Biochemist: Charged and hydrophobic side chains lie close together on this site, and burying a charge costs it its water. How does an antibody cover such a surface?

Structural biologist: That is the problem for this Fv, whose target is a WGR domain-containing protein from a marine sediment metagenome. The structures and outcomes here are all computed, plausible but unverified by measurement.

Biochemist: The target sequence is MTRLVVCRASETDTGNHYHREGEKRFYVTIIRDTRVGFLLGPYSNHQEAVDHVEHGRKLATGADFWADFDSFGTVSLPAEVSKRTVFGS

The starting antibody, numbered sequentially along each chain, is VH: EVQLVQSGPEVKKPGASIKVSCRASGYTFTRYYITWVRQAPGQGLEWMGWINPDDGDTNSAQKFQGRVTMTTDTSTSTAYMEVRSLRSDDTAVYYCARGKKKLGFFTDIEYWGQGTLVTVSS VL: DIVMTQSPLSLPVTLGQPASISCRSSRGPPHPRRPDRLNWFQQRPGQSPRRLIHNVSTRDSGVPDRFSGSGSRTDFTLKISRVEAEDVGVYYCMQILDDRATFGQGTKVEIK

In silico complex, binder last:
Amino acid sequence: MTRLVVCRASETDTGNHYHREGEKRFYVTIIRDTRVGFLLGPYSNHQEAVDHVEHGRKLATGADFWADFDSFGTVSLPAEVSKRTVFGS
Amino acid sequence: EVQLVQSGPEVKKPGASIKVSCRASGYTFTRYYITWVRQAPGQGLEWMGWINPDDGDTNSAQKFQGRVTMTTDTSTSTAYMEVRSLRSDDTAVYYCARGKKKLGFFTDIEYWGQGTLVTVSS
Amino acid sequence: DIVMTQSPLSLPVTLGQPASISCRSSRGPPHPRRPDRLNWFQQRPGQSPRRLIHNVSTRDSGVPDRFSGSGSRTDFTLKISRVEAEDVGVYYCMQILDDRATFGQGTKVEIK
Repeated sequence: MTRLVVCRASETDTGNHYHREGEKRFYVTIIRDTRVGFLLGPYSNHQEAVDHVEHGRKLATGADFWADFDSFGTVSLPAEVSKRTVFGS
Repeated sequence: EVQLVQSGPEVKKPGASIKVSCRASGYTFTRYYITWVRQAPGQGLEWMGWINPDDGDTNSAQKFQGRVTMTTDTSTSTAYMEVRSLRSDDTAVYYCARGKKKLGFFTDIEYWGQGTLVTVSS
Repeated sequence: DIVMTQSPLSLPVTLGQPASISCRSSRGPPHPRRPDRLNWFQQRPGQSPRRLIHNVSTRDSGVPDRFSGSGSRTDFTLKISRVEAEDVGVYYCMQILDDRATFGQGTKVEIK
């Protein structure tokens, strides 16, 4: 059974997620045990990353069957941090 | 064909540092980890750590944290491993090996270099 | 930390007879369905290690079918069905868990 975990800010939580445009970059992530892998991104806003989580999951399970047992979500990083991702944007 | 060619043997005194090189060919250097493993004379294999040439991320065995620095030069497809503050019990053959990654995670150790003998004696 | 324990550490074998090497890990994958990342390496005298088996039981290309691997989670076995002179050397298991590798102590196989 594929497990899908979406880490998102709710509408009530977006105030705690406040940031200036272009200040953060957002990524689709895979969480395997204690490690976080970066699958897709960067995206300029959180909702764009959220919208790609399922796509990232399908790409990951296609490349590694065992990814079916991992969790998937999003993360933000400061814009000056450049992170290469497994599948690009 | 995948090849990992290491620098030649060295003799060092206690307290010195050693930097071993590992030149990779026959594959896309940034798509794989480089793993370092050592073997003291007559002893078994001991994993030291890995480096991801794509982003410079490293992971080292606890025993070596603080003494070992791993780096790469992607323009020459070469990995480096430095051990500082050498002791006589650091005498070993040091191997580099290609580490497979899947979804960015370390999954296997594959092709090995020929090894570099480092002798630490006063 | 993880400890990989091999048994026996020394294995004298008559040519043409089977050999069996055990490898036990102090910790298995945290999720019961997660694959075991267990490899076996052969190191002939004076040479670099060579991978024989990956993912517990999959032989690498060019490895004779007299080598087989089995096991799961914390208990693994390498078997050589009929030992040949070229099989002399030290055999290591290795587990990858939490993005870190741990080798067993090695098993020295000799012809008696």

The first step is heavy-chain p.Leu103Lys. This CDR-H3 leucine rests against the target's Ala60, Asp64 and Phe87. Is the variant a predicted improvement over the starting design?

Structural biologist: No, it's a large step backward, and no reliable bound pose emerges. Lysine probably brings a charge into a spot that suits a branched hydrocarbon, even with Asp64 nearby.

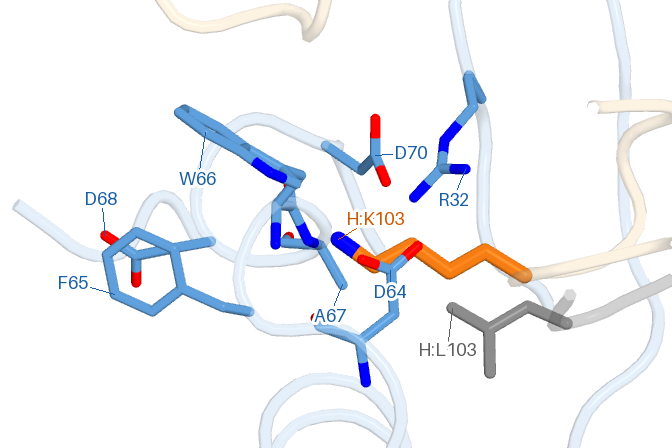
Heavy-chain p.Leu103Lys, laid onto the earlier pose near target Arg32, Asp64 and Ala67, with the old side chain gray, the new one orange and target residues blue. The close-ups each come from a single predicted structure, whose polar contacts are dashed; the text counts only contacts that most of the models share.

Biochemist: Next come light-chain p.His31Asn and p.Arg37Lys, in CDR-L1. The histidine lies against target Phe69, and the arginine is near target Arg32, another positive charge. Is tighter binding predicted?

Structural biologist: Yes, it is predicted to bind more tightly, and both mutations enter the running best. Asn31 hydrogen-bonds to the Phe69 backbone, while Lys37 makes no lasting contact here. The new bond or relief from repulsion could be responsible.

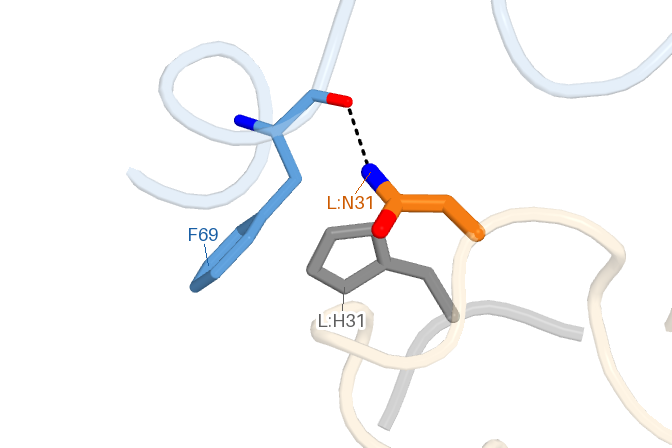
Light-chain p.His31Asn beside target Phe69.

Biochemist: Light-chain Arg34 forms salt bridges with target Asp33 and Asp70, while lying against the like-charged Arg32. If we swap in p.Arg34Ser, does the modelled hold change?

Structural biologist: Yes, it loses hold in the model, so arginine stays. Serine only grazes Asp33. The salt bridges apparently outweigh the repulsion.

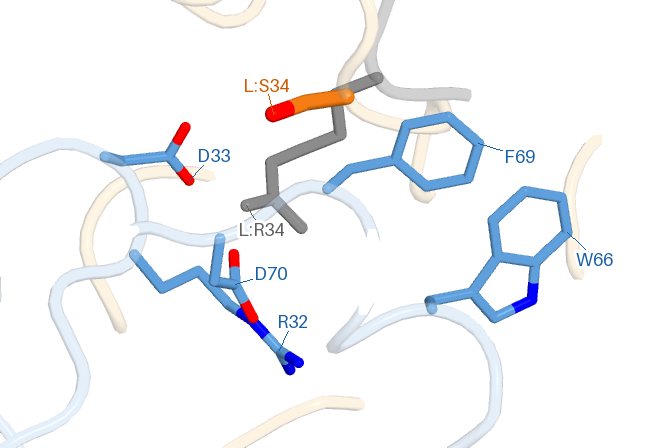
Light-chain p.Arg34Ser with target Arg32, Asp33 and Asp70.

Biochemist: Heavy-chain Asp55, in CDR-H2, just brushes target Arg84. Is predicted binding preserved, improved or reduced following p.Asp55His?

Structural biologist: Preserved, and the running best stands. The histidine settles against Arg84, but that extra contact seems to bring no net gain.

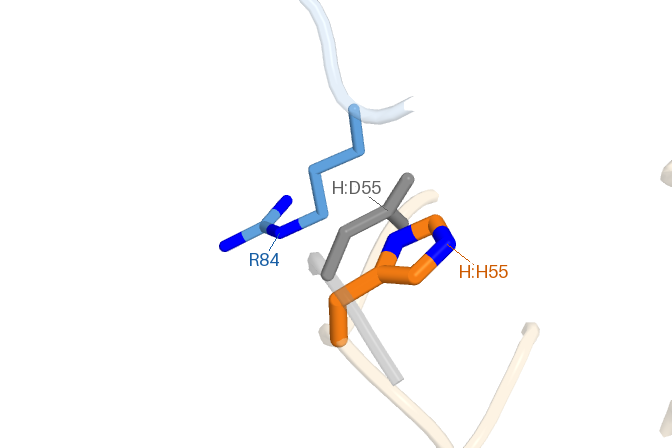
Heavy-chain p.Asp55His beside target Arg84.

Biochemist: Light-chain Asn55, in CDR-L2, makes glancing contact with target Trp66. Is p.Asn55Ile a predicted improvement?

Structural biologist: No, it's on par and isn't kept. Isoleucine does lie against the tryptophan, a reasonable hydrophobic pairing, but perhaps covers too little of it to matter.

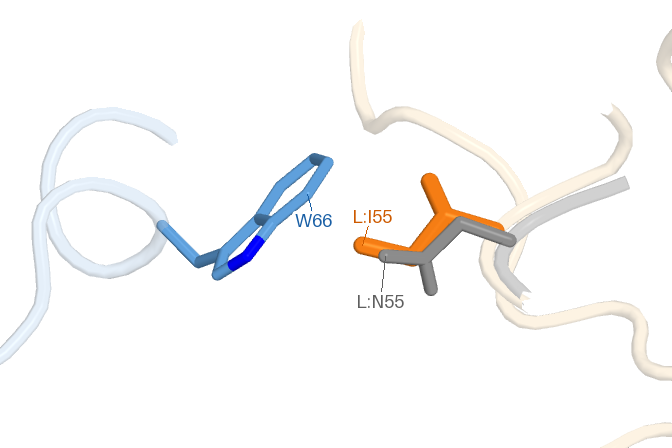
Light-chain p.Asn55Ile beside target Trp66.

Biochemist: Now heavy-chain p.Asp54Tyr with p.Phe105His. Asp54 forms a salt bridge with target Arg84, and Phe105, in CDR-H3, sits on the target's strand residues Ile30, Arg32, Arg35 and Gly37. Is this variant expected to bind more tightly?

Structural biologist: No; predicted binding is far weaker, and both are dropped. Tyr54 leans on Arg84 and hydrogen-bonds to it through its own backbone. His105 stays on the strands, hydrogen-bonding to the backbones of Ile30 and Gly37, while light-chain Arg34 loses its salt bridge to target Asp70. A polar ring may repay the loss of water less well than phenylalanine, though the two mutations can't be separated here.

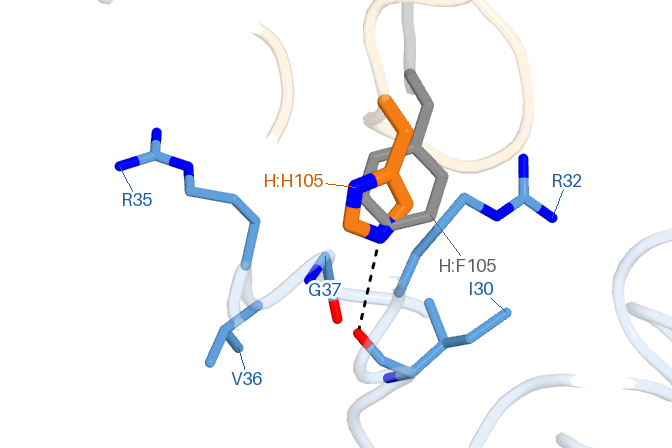
Heavy-chain p.Phe105His among target Ile30, Arg32, Arg35, Val36 and Gly37.

Biochemist: Take heavy-chain p.Leu103Gln with light-chain p.Arg34Leu. The old leucine meets target Ala60, Asp64 and Phe87, and the arginine pairs with target Asp33 and Asp70. Does the modelled hold differ?

Structural biologist: Yes, it loses hold badly, with no dependable pose, so neither is kept. One mutation makes a hydrophobic contact polar, and the other removes a charge partner for two aspartates. Either could hurt, given the earlier single mutations at these positions.

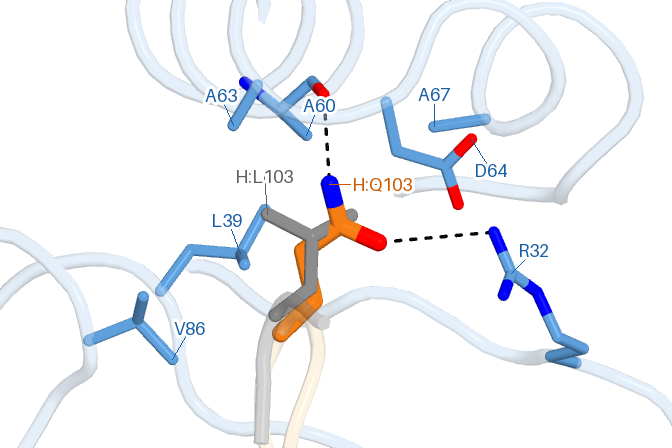
Heavy-chain p.Leu103Gln near target Ala60, Asp64 and Val86.

Biochemist: Heavy-chain Asn59, in CDR-H2, has no consistent contact with the target. What becomes of predicted binding following p.Asn59Asp?

Structural biologist: It is preserved, and the running best is unchanged. Aspartate finds no steady partner either, so its charge presumably has little to act on.

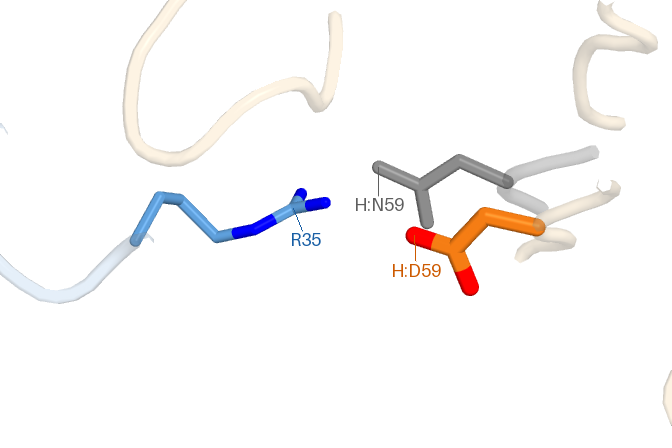
Heavy-chain p.Asn59Asp with target Arg35.

Biochemist: Heavy-chain p.Asp54Thr replaces the salt-bridge partner of target Arg84. Is that a predicted improvement?

Structural biologist: No, it's on par, and aspartate stays. Threonine hardly reaches Arg84, so the salt bridge appears dispensable, perhaps because water competes for both charges. That points suspicion toward His105 in the earlier pair, although tyrosine is much bulkier than threonine.

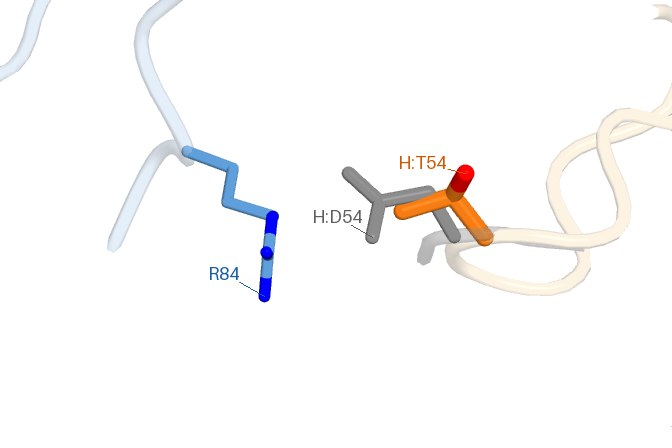
Heavy-chain p.Asp54Thr beside target Arg84.

Biochemist: Consider heavy-chain p.Asp55Gln with p.Phe105Ser. The aspartate skims target Arg84, and the phenylalanine covers the strands around target Ile30 and Gly37. Is binding predicted to tighten?

Structural biologist: No; it is predicted to be much weaker, with no trustworthy pose, and both are discarded. Losing the aromatic ring probably leaves that surface uncovered, but the glutamine may contribute too.

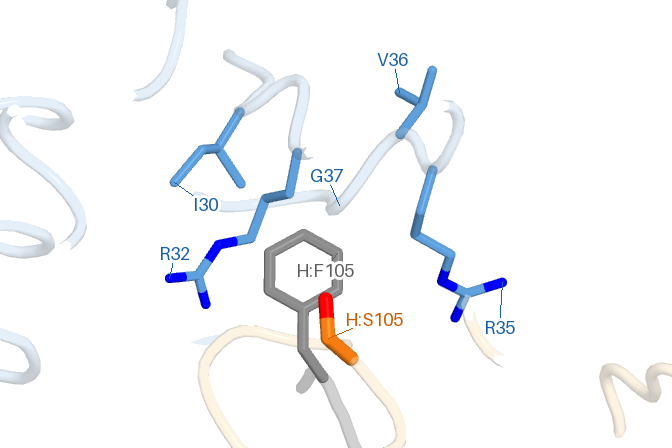
Heavy-chain p.Phe105Ser with target Ile30, Arg32, Arg35 and Gly37.

Biochemist: Heavy-chain Lys102, in CDR-H3, lies against target Asp64. If we swap in p.Lys102Ser, does the modelled hold change?

Structural biologist: Yes, it holds on better in the model and becomes the running best. Serine hydrogen-bonds to Asp64, and light-chain Arg34 no longer presses against target Arg32. The lysine was making no salt bridge, so a short hydroxyl group may serve the carboxylate better than a long, flexible cation.

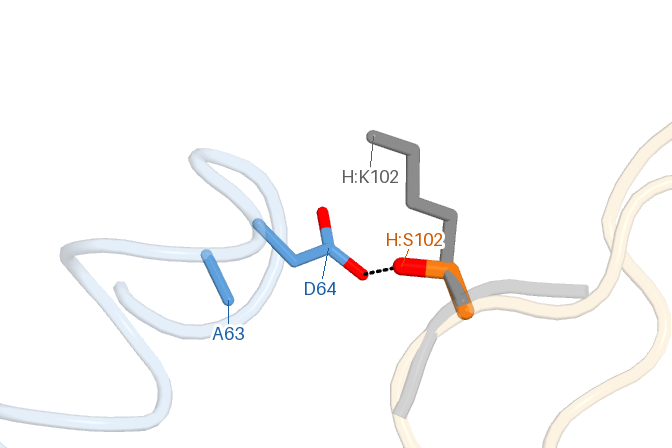
Heavy-chain p.Lys102Ser with target Ala63 and Asp64.

Biochemist: Next is heavy-chain p.Ser102Tyr with light-chain p.Arg34His. The serine bonds to target Asp64. The arginine bridges to target Asp33 and Asp70, and also contacts Phe69 and its backbone. Is predicted binding preserved, improved or reduced?

Structural biologist: Greatly reduced, so neither is carried forward. Tyr102 lies against Asp64 and hydrogen-bonds to the backbone of target Ala63 instead. His34 offers the two aspartates hydrogen bonds in place of salt bridges, and light-chain Pro35 loses contact with target Phe69. Tyrosine's bulk, histidine's largely neutral ring, or both could explain it.

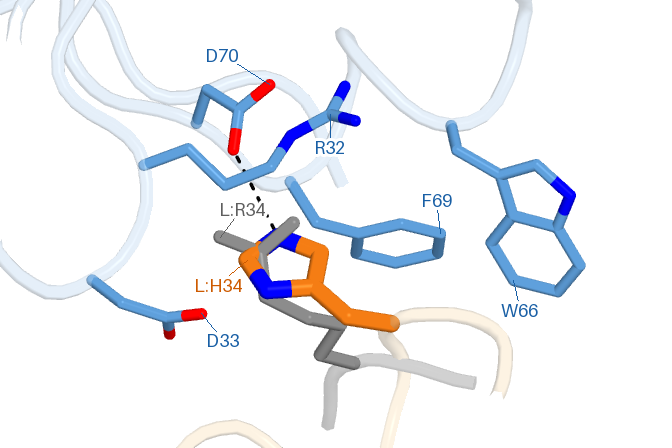
Light-chain p.Arg34His with target Arg32, Asp33, Phe69 and Asp70.

Biochemist: Light-chain Asp99, in CDR-L3, lies against target Arg35 and forms a salt bridge with it. Is p.Asp99Asn a predicted improvement?

Structural biologist: Yes, an improvement, and it joins the running best. Asparagine keeps the packing without the salt bridge, and light-chain Asp98 gains contact with target Thr34. A neutral amide may be cheaper to bury, or may let the loop settle closer, but the contacts don't decide this.

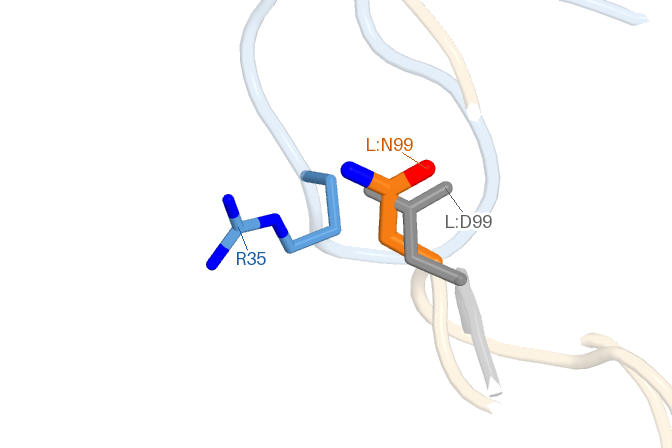
Light-chain p.Asp99Asn beside target Arg35.

Biochemist: What about light-chain p.Asn31Asp with p.Pro35Asp? The asparagine bonds to the backbone of target Phe69, and the proline rests on target Trp66 and Phe69. Is tighter binding expected?

Structural biologist: No; predicted binding is far weaker, and both are rejected. Asp31 loses the hydrogen bond and scarcely meets Phe69, while Asp35 keeps only Trp66. Light-chain Leu97 and Asp98 also lose contacts with target Asp33. Carboxylates probably suit this aromatic surface poorly, and removing proline may loosen the loop.

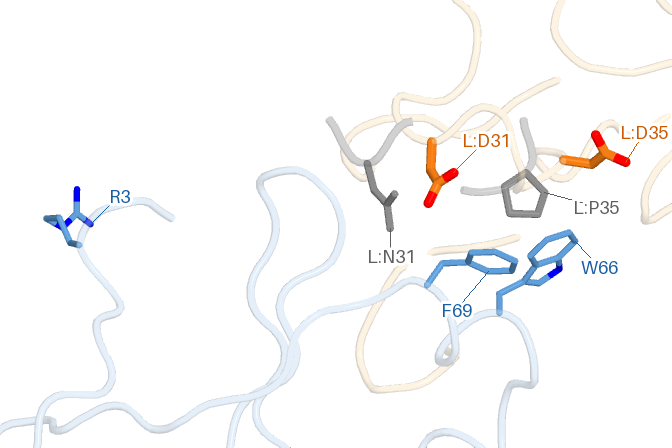
Light-chain p.Asn31Asp and p.Pro35Asp with target Trp66 and Phe69.

Biochemist: Now light-chain p.Pro29Arg with p.Pro35Phe. Pro29 lightly touches target Asp33, and Pro35 spans target Trp66 and Phe69. Does the modelled hold differ?

Structural biologist: Yes, it loses a great deal of hold, so both prolines stay. Arg29 finds no stable partner, Phe35 keeps only Trp66, and CDR-L3 loses contacts with target Asp33 and Thr34. The prolines may shape CDR-L1 in a way that a larger hydrophobic group can't replace, though neither is tested alone.

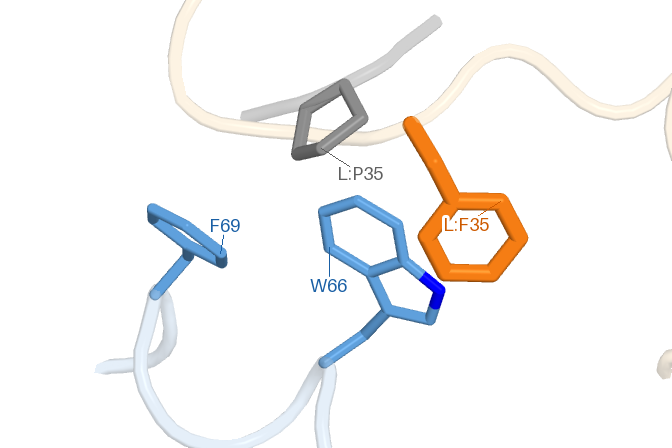
Light-chain p.Pro35Phe with target Trp66 and Phe69.

Biochemist: Take heavy-chain p.Asp55Gln by itself, where the aspartate just brushes target Arg84. Is predicted binding preserved, improved or reduced?

Structural biologist: Reduced, so aspartate stays. Glutamine touches Arg84 just as lightly, and the contacts don't explain the drop. Lost charge alone is unconvincing, since histidine is tolerated. The result also cautions against blaming only Ser105 in that earlier pair.

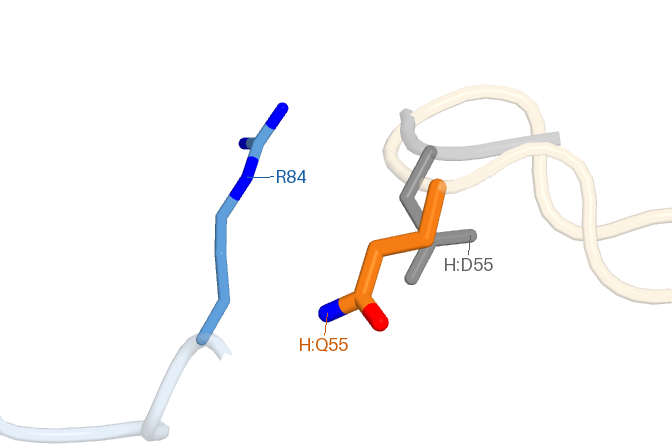
Heavy-chain p.Asp55Gln beside target Arg84.

Biochemist: Which design comes out best overall?

Structural biologist: The one carrying heavy-chain p.Lys102Ser and light-chain p.His31Asn, p.Arg37Lys and p.Asp99Asn. It is predicted to bind far better than the start, with a confidently modelled interface in which light-chain Lys37 now rests on target Trp66.

Its sequence is VH: EVQLVQSGPEVKKPGASIKVSCRASGYTFTRYYITWVRQAPGQGLEWMGWINPDDGDTNSAQKFQGRVTMTTDTSTSTAYMEVRSLRSDDTAVYYCARGKKSLGFFTDIEYWGQGTLVTVSS VL: DIVMTQSPLSLPVTLGQPASISCRSSRGPPNPRRPDKLNWFQQRPGQSPRRLIHNVSTRDSGVPDRFSGSGSRTDFTLKISRVEAEDVGVYYCMQILDNRATFGQGTKVEIK

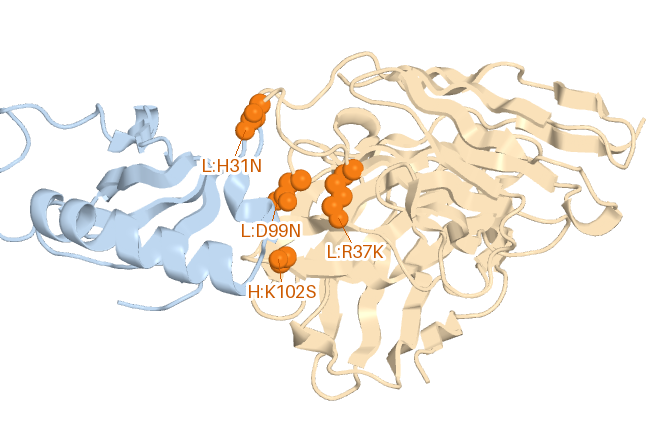
The whole final complex, with the target pale blue, the antibody pale orange and the side chains that differ from the start as orange spheres.

Biochemist: So what does this target want from a binder?

Structural biologist: The predictions favor two hydrophobic anchors in the heavy chain: Leu103 against target Ala60 and Phe87, and Phe105 on the strands around target Ile30 and Gly37. Beside them, they favor a small hydrogen-bond donor at heavy-chain 102 for target Asp64.

In the light chain, they favor Arg34 facing target Asp33, Pro35 against target Trp66 and Phe69, Asn31 paired with Lys37, and a neutral amide at 99 against target Arg35. The evidence for Phe105, Asn31, Lys37 and Pro35 comes only from combined mutations.

They argue against polar or charged replacements for the anchors, shortening light-chain Arg34, stripping prolines from CDR-L1 or adding carboxylates beside the target's aromatic rings, and glutamine at heavy-chain 55. Extra contact with target Arg84, or with Trp66 from CDR-L2, brings no predicted gain, and each salt bridge needs judging in its own setting.